The target is a gibberellin regulated protein from Malvaceae, or possibly one domain of it: MVEAEKKDCASKCAFRCSKSWKPKMCNKTCNTCCQRCNDGCVPPGPTANRDVCTCYAQMKTHGNRYKCP

The starting design is a 93-residue minibinder: HHHHHQDKIIEKLEPLHEDLFYEFQSIENETLIKIDKLRKKAERARKNGSRRIARRIERIANRIERELNRQKRKVKKIMNAIEREIKRLKKQQ

Computed backbone of the complex, before any changes:
């Protein structure tokens, strides 16, 4: 049986960040965001809109920029 | 108590580095989405036999991708310079 989405944060973030200009920072931030949200949602791949993951998309930095890639 | 000159510089550089990273992360994401949409549109035009239109759209997507790559190199240089300066100043502490 396939486990819940949250267990796959690392795999989903690797795919999300696969075209990132700074993959290490992208993966670190993406995994933090994925773990903070109960649904474990990560936009699927490097060309998905952030907004498909509501909790993920709403997180902001102190400087009011989108935190999650 | 006393303020250290290097500490005040670090306090300005670290937020600048962080802000630059998050700003360009969003620019890259939006640009990749645009490139993907254009390439999908070109693919549909090609399947419909409109090869001239497909080629034109592909050239636009390729131009945008090249400009994104140029911007990546510039921002990497700037961020690397900031990282080096922060490391240098912290070493003096």
């Amino acid at each position: 049986m396939v486990e819940a989405e949250k267990k796959d944060c690392a795999s989903k973030c690797a795919f999300r960040c696969s075209k990132s200009w700074k993959p290490k920072m992208c993966n670190k931030t993406c995994n933090t965001c994925c773990q903070r949200c109960n649904d474990g949602c990560v936009p699927p791949g490097p060309t998905a809109n952030r907004d498909v993951c509501t909790c993920y998309a709403q997180m902001k930095t102190h400087g009011n920029r989108y935190k999650c890639p | 108590h006393h303020h250290h000159h290097q500490d005040k510089i670090i306090e300005k550089l670290e937020p600048l580095h962080e802000d630059l990273f998050y700003e360009f992360q969003s620019i890259e994401n939006e640009t990749l989405i645009k490139i993907d949409k254009l390439r999908k549109k070109a693919e549909r035009a090609r399947k419909n036999g409109s090869r001239r239109i497909a080629r034109r759209i592909e050239r636009i997507a390729n131009r945008i991708e090249r400009e994104l790559n140029r911007q990546k190199r510039k921002v990497k240089k700037i961020m690397n310079a900031i990282e080096r300066e922060i490391k240098r100043l912290k070493k003096q502490q």

At the site, target loop residue W21 lies among binder F21, F24 and E28 from helix 1 and K72, V75, K76 and M79 from helix 2. Binder helix 1 also meets the target's helical M25, its T47 to N49 loop and its tail from R65 to P69. All structures and binding changes here come from computation rather than laboratory measurement. Each variant is built on and compared with the best design so far, the incumbent, and its changes carry forward only if it takes that place.

The first variant combines E28Y and K72H and is predicted to bind much more weakly. Binder E28 hydrogen bonds to the backbone of target W21, whereas tyrosine stays against S20 and W21 without that bond. Binder H72 makes its own bond to the W21 backbone, apparently without compensating, and binder K76 loses contact with W21.

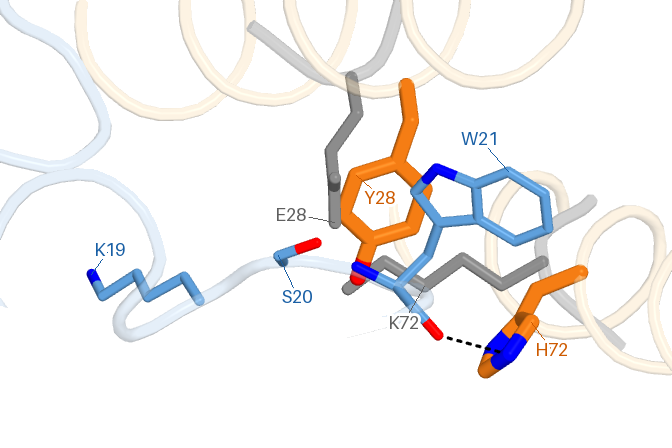
E28Y and K72H near target K19, S20 and W21, with old side chains gray, new ones orange and target residues blue. Only one of the repeated predictions is pictured each time, with dashes for its possible hydrogen bonds; a bond that most other predictions lack is treated as absent in the text.

With Q25W and V75H, the modelled interface deteriorates. The new tryptophan spreads across target M25, C26, T29, C68 and P69 but gives up glutamine's hydrogen bond to the target K67 backbone. Binder H75 sets a more polar group against target W21. Touching more residues does not guarantee a better fit.

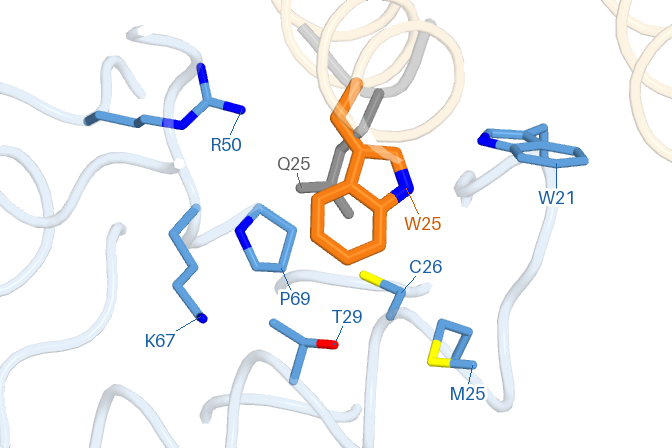
Q25W among target M25, C26, T29, K67 and P69.

F24V with L32V is expected to reduce affinity. Binder V32 rests against target T47, which leucine only grazed. Binder V24 still meets target W21, but valine offers less surface than an aromatic ring and is less suited to a helix, so either substitution could be costly.

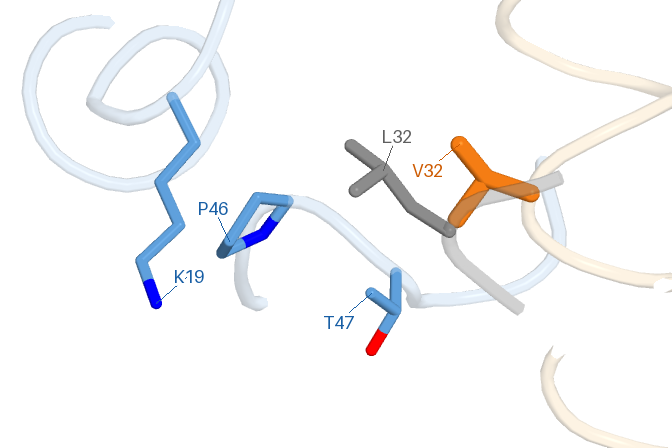
L32V beside target K19, P46 and T47.

D36Y and V75I leave predicted binding about the same, and the incumbent stays. Binder position 36 still touches target T47, and position 75 still touches target W21. Both seem to tolerate these larger side chains without profiting from them.

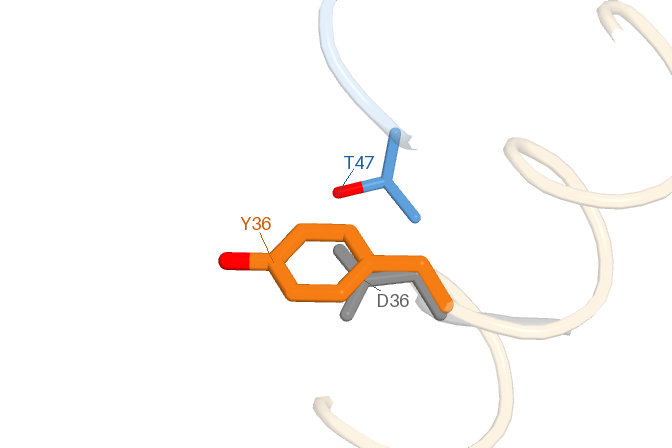
D36Y beside target T47.

The variant carrying Q25V and E28Q is predicted to bind far more weakly. Valine cannot make the side-chain hydrogen bond that binder Q25 made to the target K67 backbone. Binder Q28 loses the bond to target W21 and only skims that residue, although glutamine is nearly the same shape as glutamate.

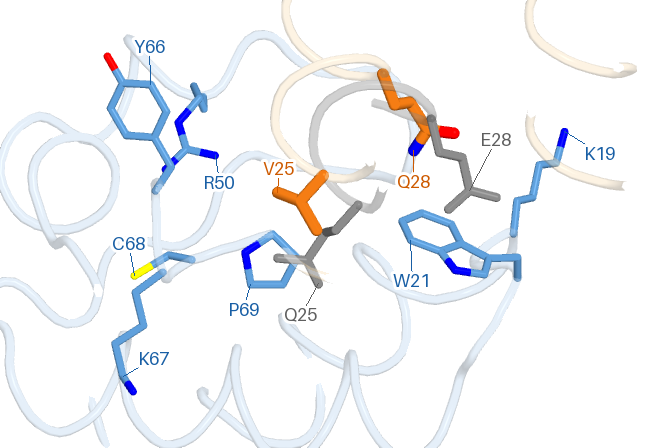
Q25V and E28Q near target W21, K67 and P69.

With Y22N and S26H, the modelled interface improves, and this variant becomes the incumbent. Binder Y22 lay against target T61, R65 and K67; the smaller asparagine instead hydrogen bonds to the backbone of Y66 and K67. Binder H26 leans on target Y66 and bonds to its backbone, where serine hardly reached. Meanwhile, binder Q25 switches its bond from target K67 to S20, and binder H17 and F21 pick up target M25 and C26, respectively. The tail's backbone seems to suit polar partners, though neither change can be credited alone.

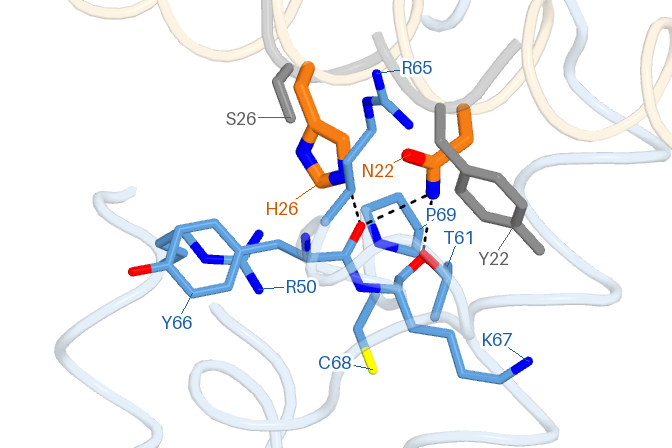
Y22N and S26H along target T61, R65, Y66 and K67.

On this new incumbent, F24P and E83L are expected to reduce affinity sharply. Proline still touches target W21, but it lacks a backbone NH and may distort helix 1, which would fit the loss of binder N22's bonds to the target tail. On helix 2, leucine removes binder E83's salt bridge with target K22.

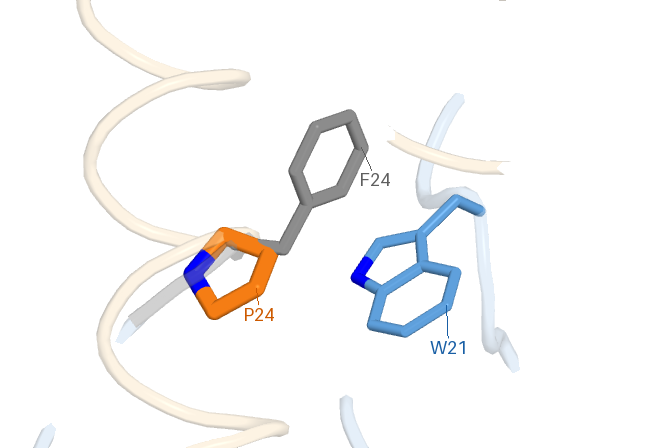
F24P beside target W21.

Pairing E28Y with I33Y makes the modelled interface deteriorate greatly. Once again, tyrosine at binder position 28 keeps contact with target S20 and W21 but forfeits the backbone bond. Binder I33 lay against target T47 and A48, while the bulkier Y33 only brushes T47.

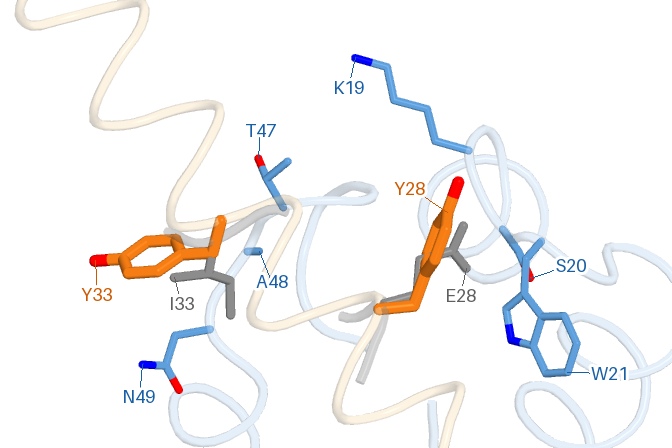
E28Y and I33Y near target S20, W21, T47 and A48.

E28T and L32I give a variant predicted to bind more weakly. Binder I32 makes closer contact with target P46 and T47, but T28, probably too short, loses the bond to the target W21 backbone. Binder N22's bonds to the tail and binder E83's salt bridge also disappear.

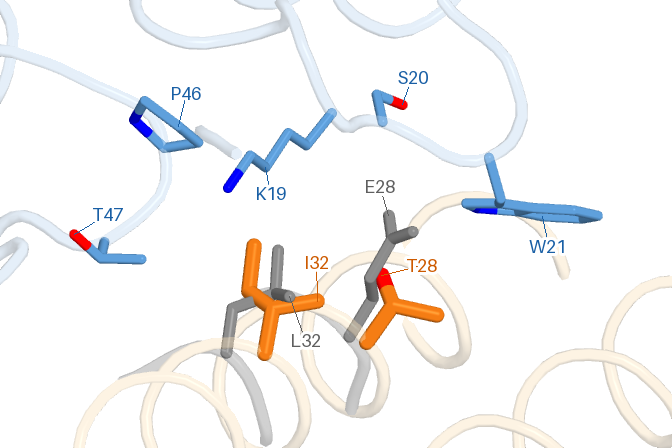
E28T and L32I near target S20, W21, P46 and T47.

Reduced affinity is expected from H17A with F24M. Alanine gives up binder H17's contact with target M25. Methionine still reaches target W21, though a flexible chain may match the flat indole less well than a ring does. The salt bridge from binder E83 to target K22 is lost too.

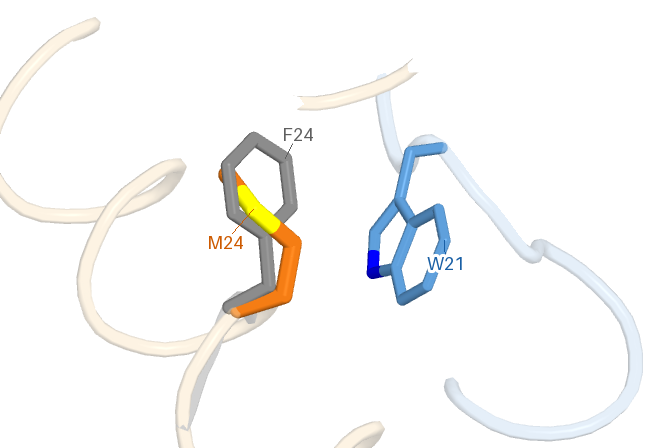
F24M beside target W21.

F21V together with F24L is predicted to bind far more weakly. The binder cannot be placed reliably, so its new contacts are unknown. In the incumbent, binder F21 spans target W21, K22, M25 and C26, and binder F24 adjoins W21, so removing both rings plausibly hollows out the hydrophobic center of the interface.

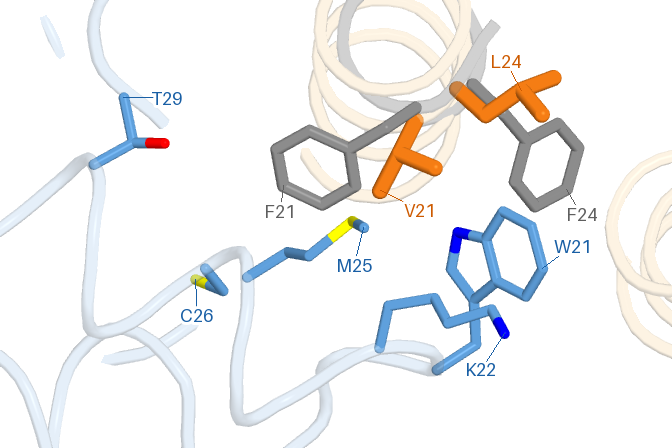
F21V and F24L near target W21, K22, M25 and C26.

The modelled interface deteriorates markedly with Q25I and K76Q. Isoleucine keeps binder Q25's contacts with target C26 and P69 but cannot hydrogen bond to S20. Nearby, binder F21 loses target W21 and binder N22 loses its bonds to the tail. Binder Q76 still touches W21, so the visible disruption centers on helix 1.

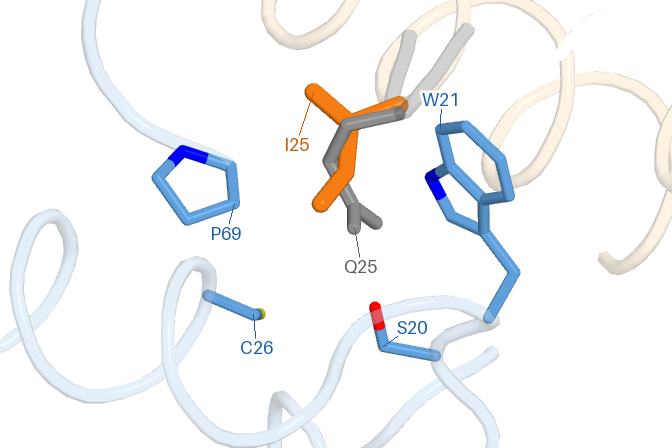
Q25I among target S20, W21, C26 and P69.

Combining E28T and I33Y is expected to reduce affinity greatly. Binder T28 loses the backbone bond and scarcely reaches target W21, while binder Y33 trades target T47 and A48 for N49. Binder N22 again loses its bonds, suggesting that they are sensitive to how the whole helix sits.

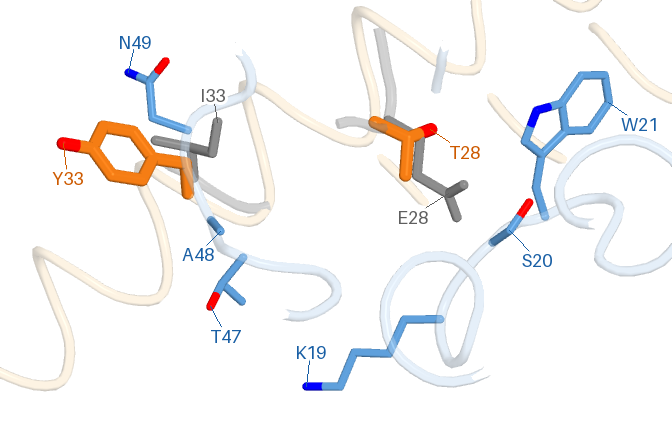
E28T and I33Y near target W21, T47, A48 and N49.

The variant with E18F and I33E is predicted to bind more tightly and becomes the incumbent. Binder E33 exchanges isoleucine's contacts with target T47 and A48 for a hydrogen bond to N49, whose amide is a natural partner for a carboxylate. Binder F18 lightly touches target M25, T29 and T61, where glutamate had no lasting contact. Binder N22 loses its bond to target K67 but keeps the one to Y66. The N49 bond is a plausible source of the gain, but F18 may contribute.

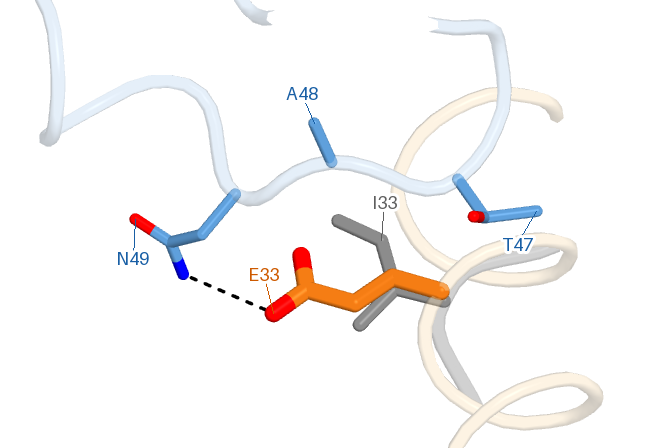
I33E beside target T47, A48 and N49.

Adding N22W and F24L causes a large deterioration in the modelled interface. No dependable arrangement emerges, so new contacts cannot explain it. Tryptophan may be too bulky where binder N22 bonded to the target Y66 backbone, and leucine removes a ring from beside target W21.

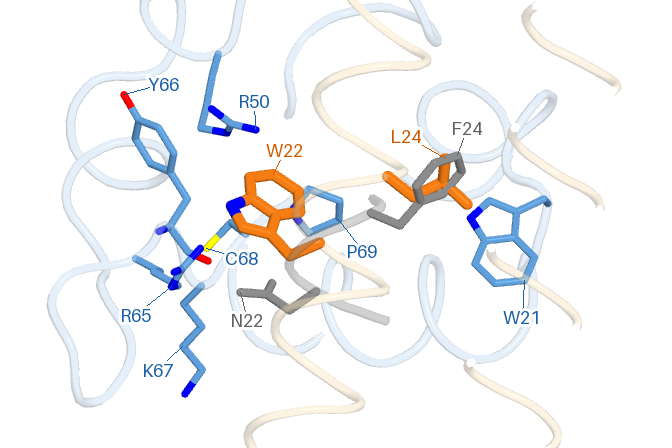
N22W and F24L near target W21, R65, Y66 and K67.

Much weaker binding is predicted for N22Y with E33S. Binder Y22 returns to target T61, R65 and K67 at the cost of the Y66 backbone bond, and binder Q25 switches back from target S20 to K67. The short S33 of the binder loses the bond to target N49. Bonds gained in both earlier improvements are thus undone together.

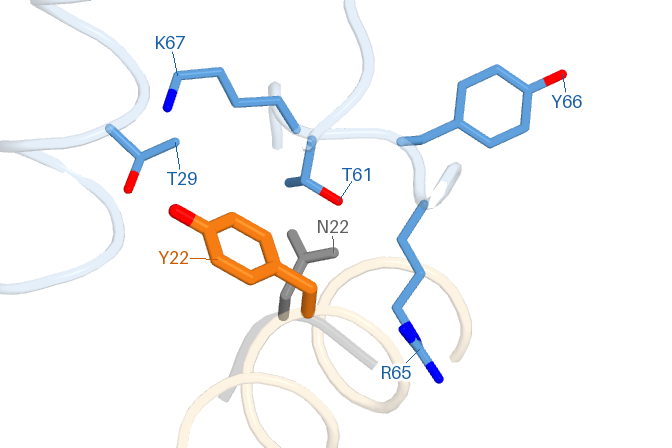
N22Y among target T61, R65, Y66 and K67.

Q25N and L32I are expected to reduce affinity steeply. The complex is too uncertain for its contacts to be read. Asparagine keeps binder Q25's amide on a shorter stem, which might fall short of target S20, C26 and P69, but a cost from isoleucine at the lightly engaged position 32 cannot be excluded.

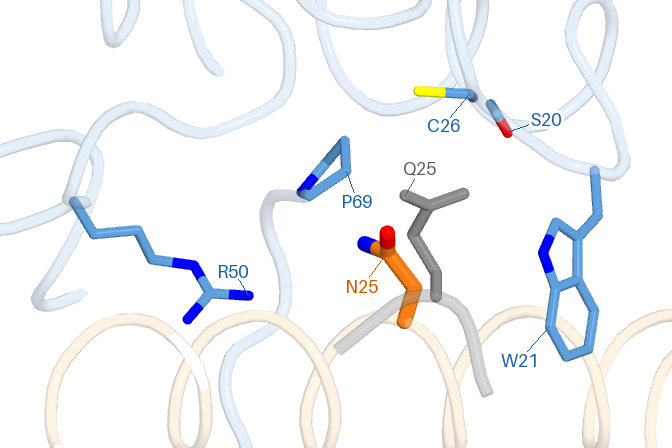
Q25N near target S20, C26 and P69.

With F24L and E83A, the design is predicted to bind far more weakly. Binder L24 remains against target W21, but alanine cannot form the salt bridge with target K22, and binder Q25 slips away from target C26. The lost ring, the lost charge or both could be responsible.

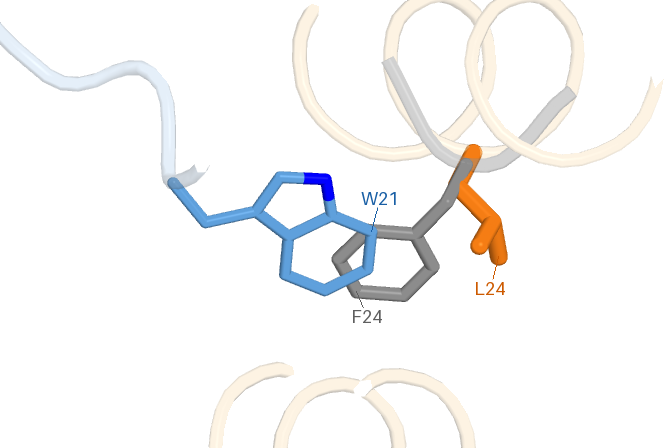
F24L beside target W21.

F24K and K76M make the modelled interface deteriorate severely. Both new side chains touch target W21, although binder E28 no longer nestles against it. Lysine can stack with an indole, but here it may bring a charge into a largely nonpolar cluster, and methionine at binder position 76 does not rescue the pair.

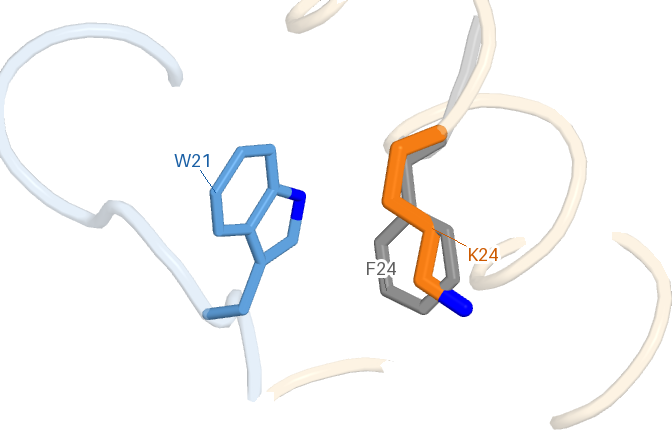
F24K beside target W21.

The best design overall carries E18F, Y22N, S26H and I33E, has a confidently modelled interface and is predicted to bind more tightly than the start: HHHHHQDKIIEKLEPLHFDLFNEFQHIENETLEKIDKLRKKAERARKNGSRRIARRIERIANRIERELNRQKRKVKKIMNAIEREIKRLKKQQ

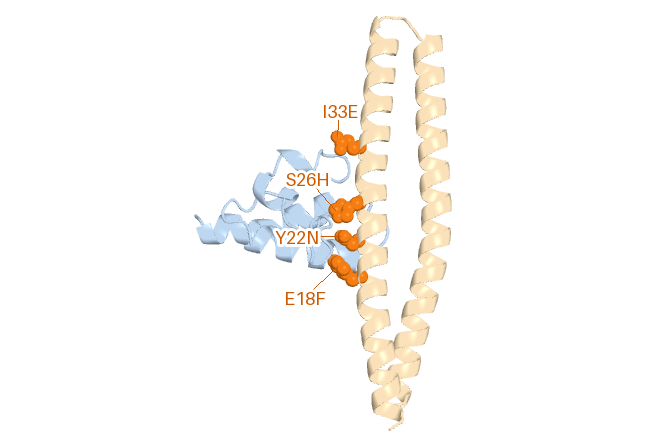
The final complex, with the target pale blue, the binder pale orange and side chains that differ from the start as orange spheres.

Because the changes come in pairs, preferences at single positions remain inferences. The predictions favor a binder that surrounds target W21, using aromatic F21 and F24 on helix 1, backed by K72, V75, K76 and M79 on helix 2. They also favor glutamate at binder position 28 to bond to the W21 backbone, and glutamate at position 83 to pair with target K22.

Around that center, the predictions favor polar side chains of suitable reach: binder N22 and H26 for the target Y66 backbone, binder Q25 for target S20, and binder E33 for target N49. Binder positions 36 and 75 appear to allow some latitude. The changes to avoid, as modelled, are removing the rings at 21 and 24, putting proline in helix 1, placing large aromatics at 22, 25, 28 or 33, and exchanging a hydrogen-bonding side chain for a shorter or purely hydrophobic one.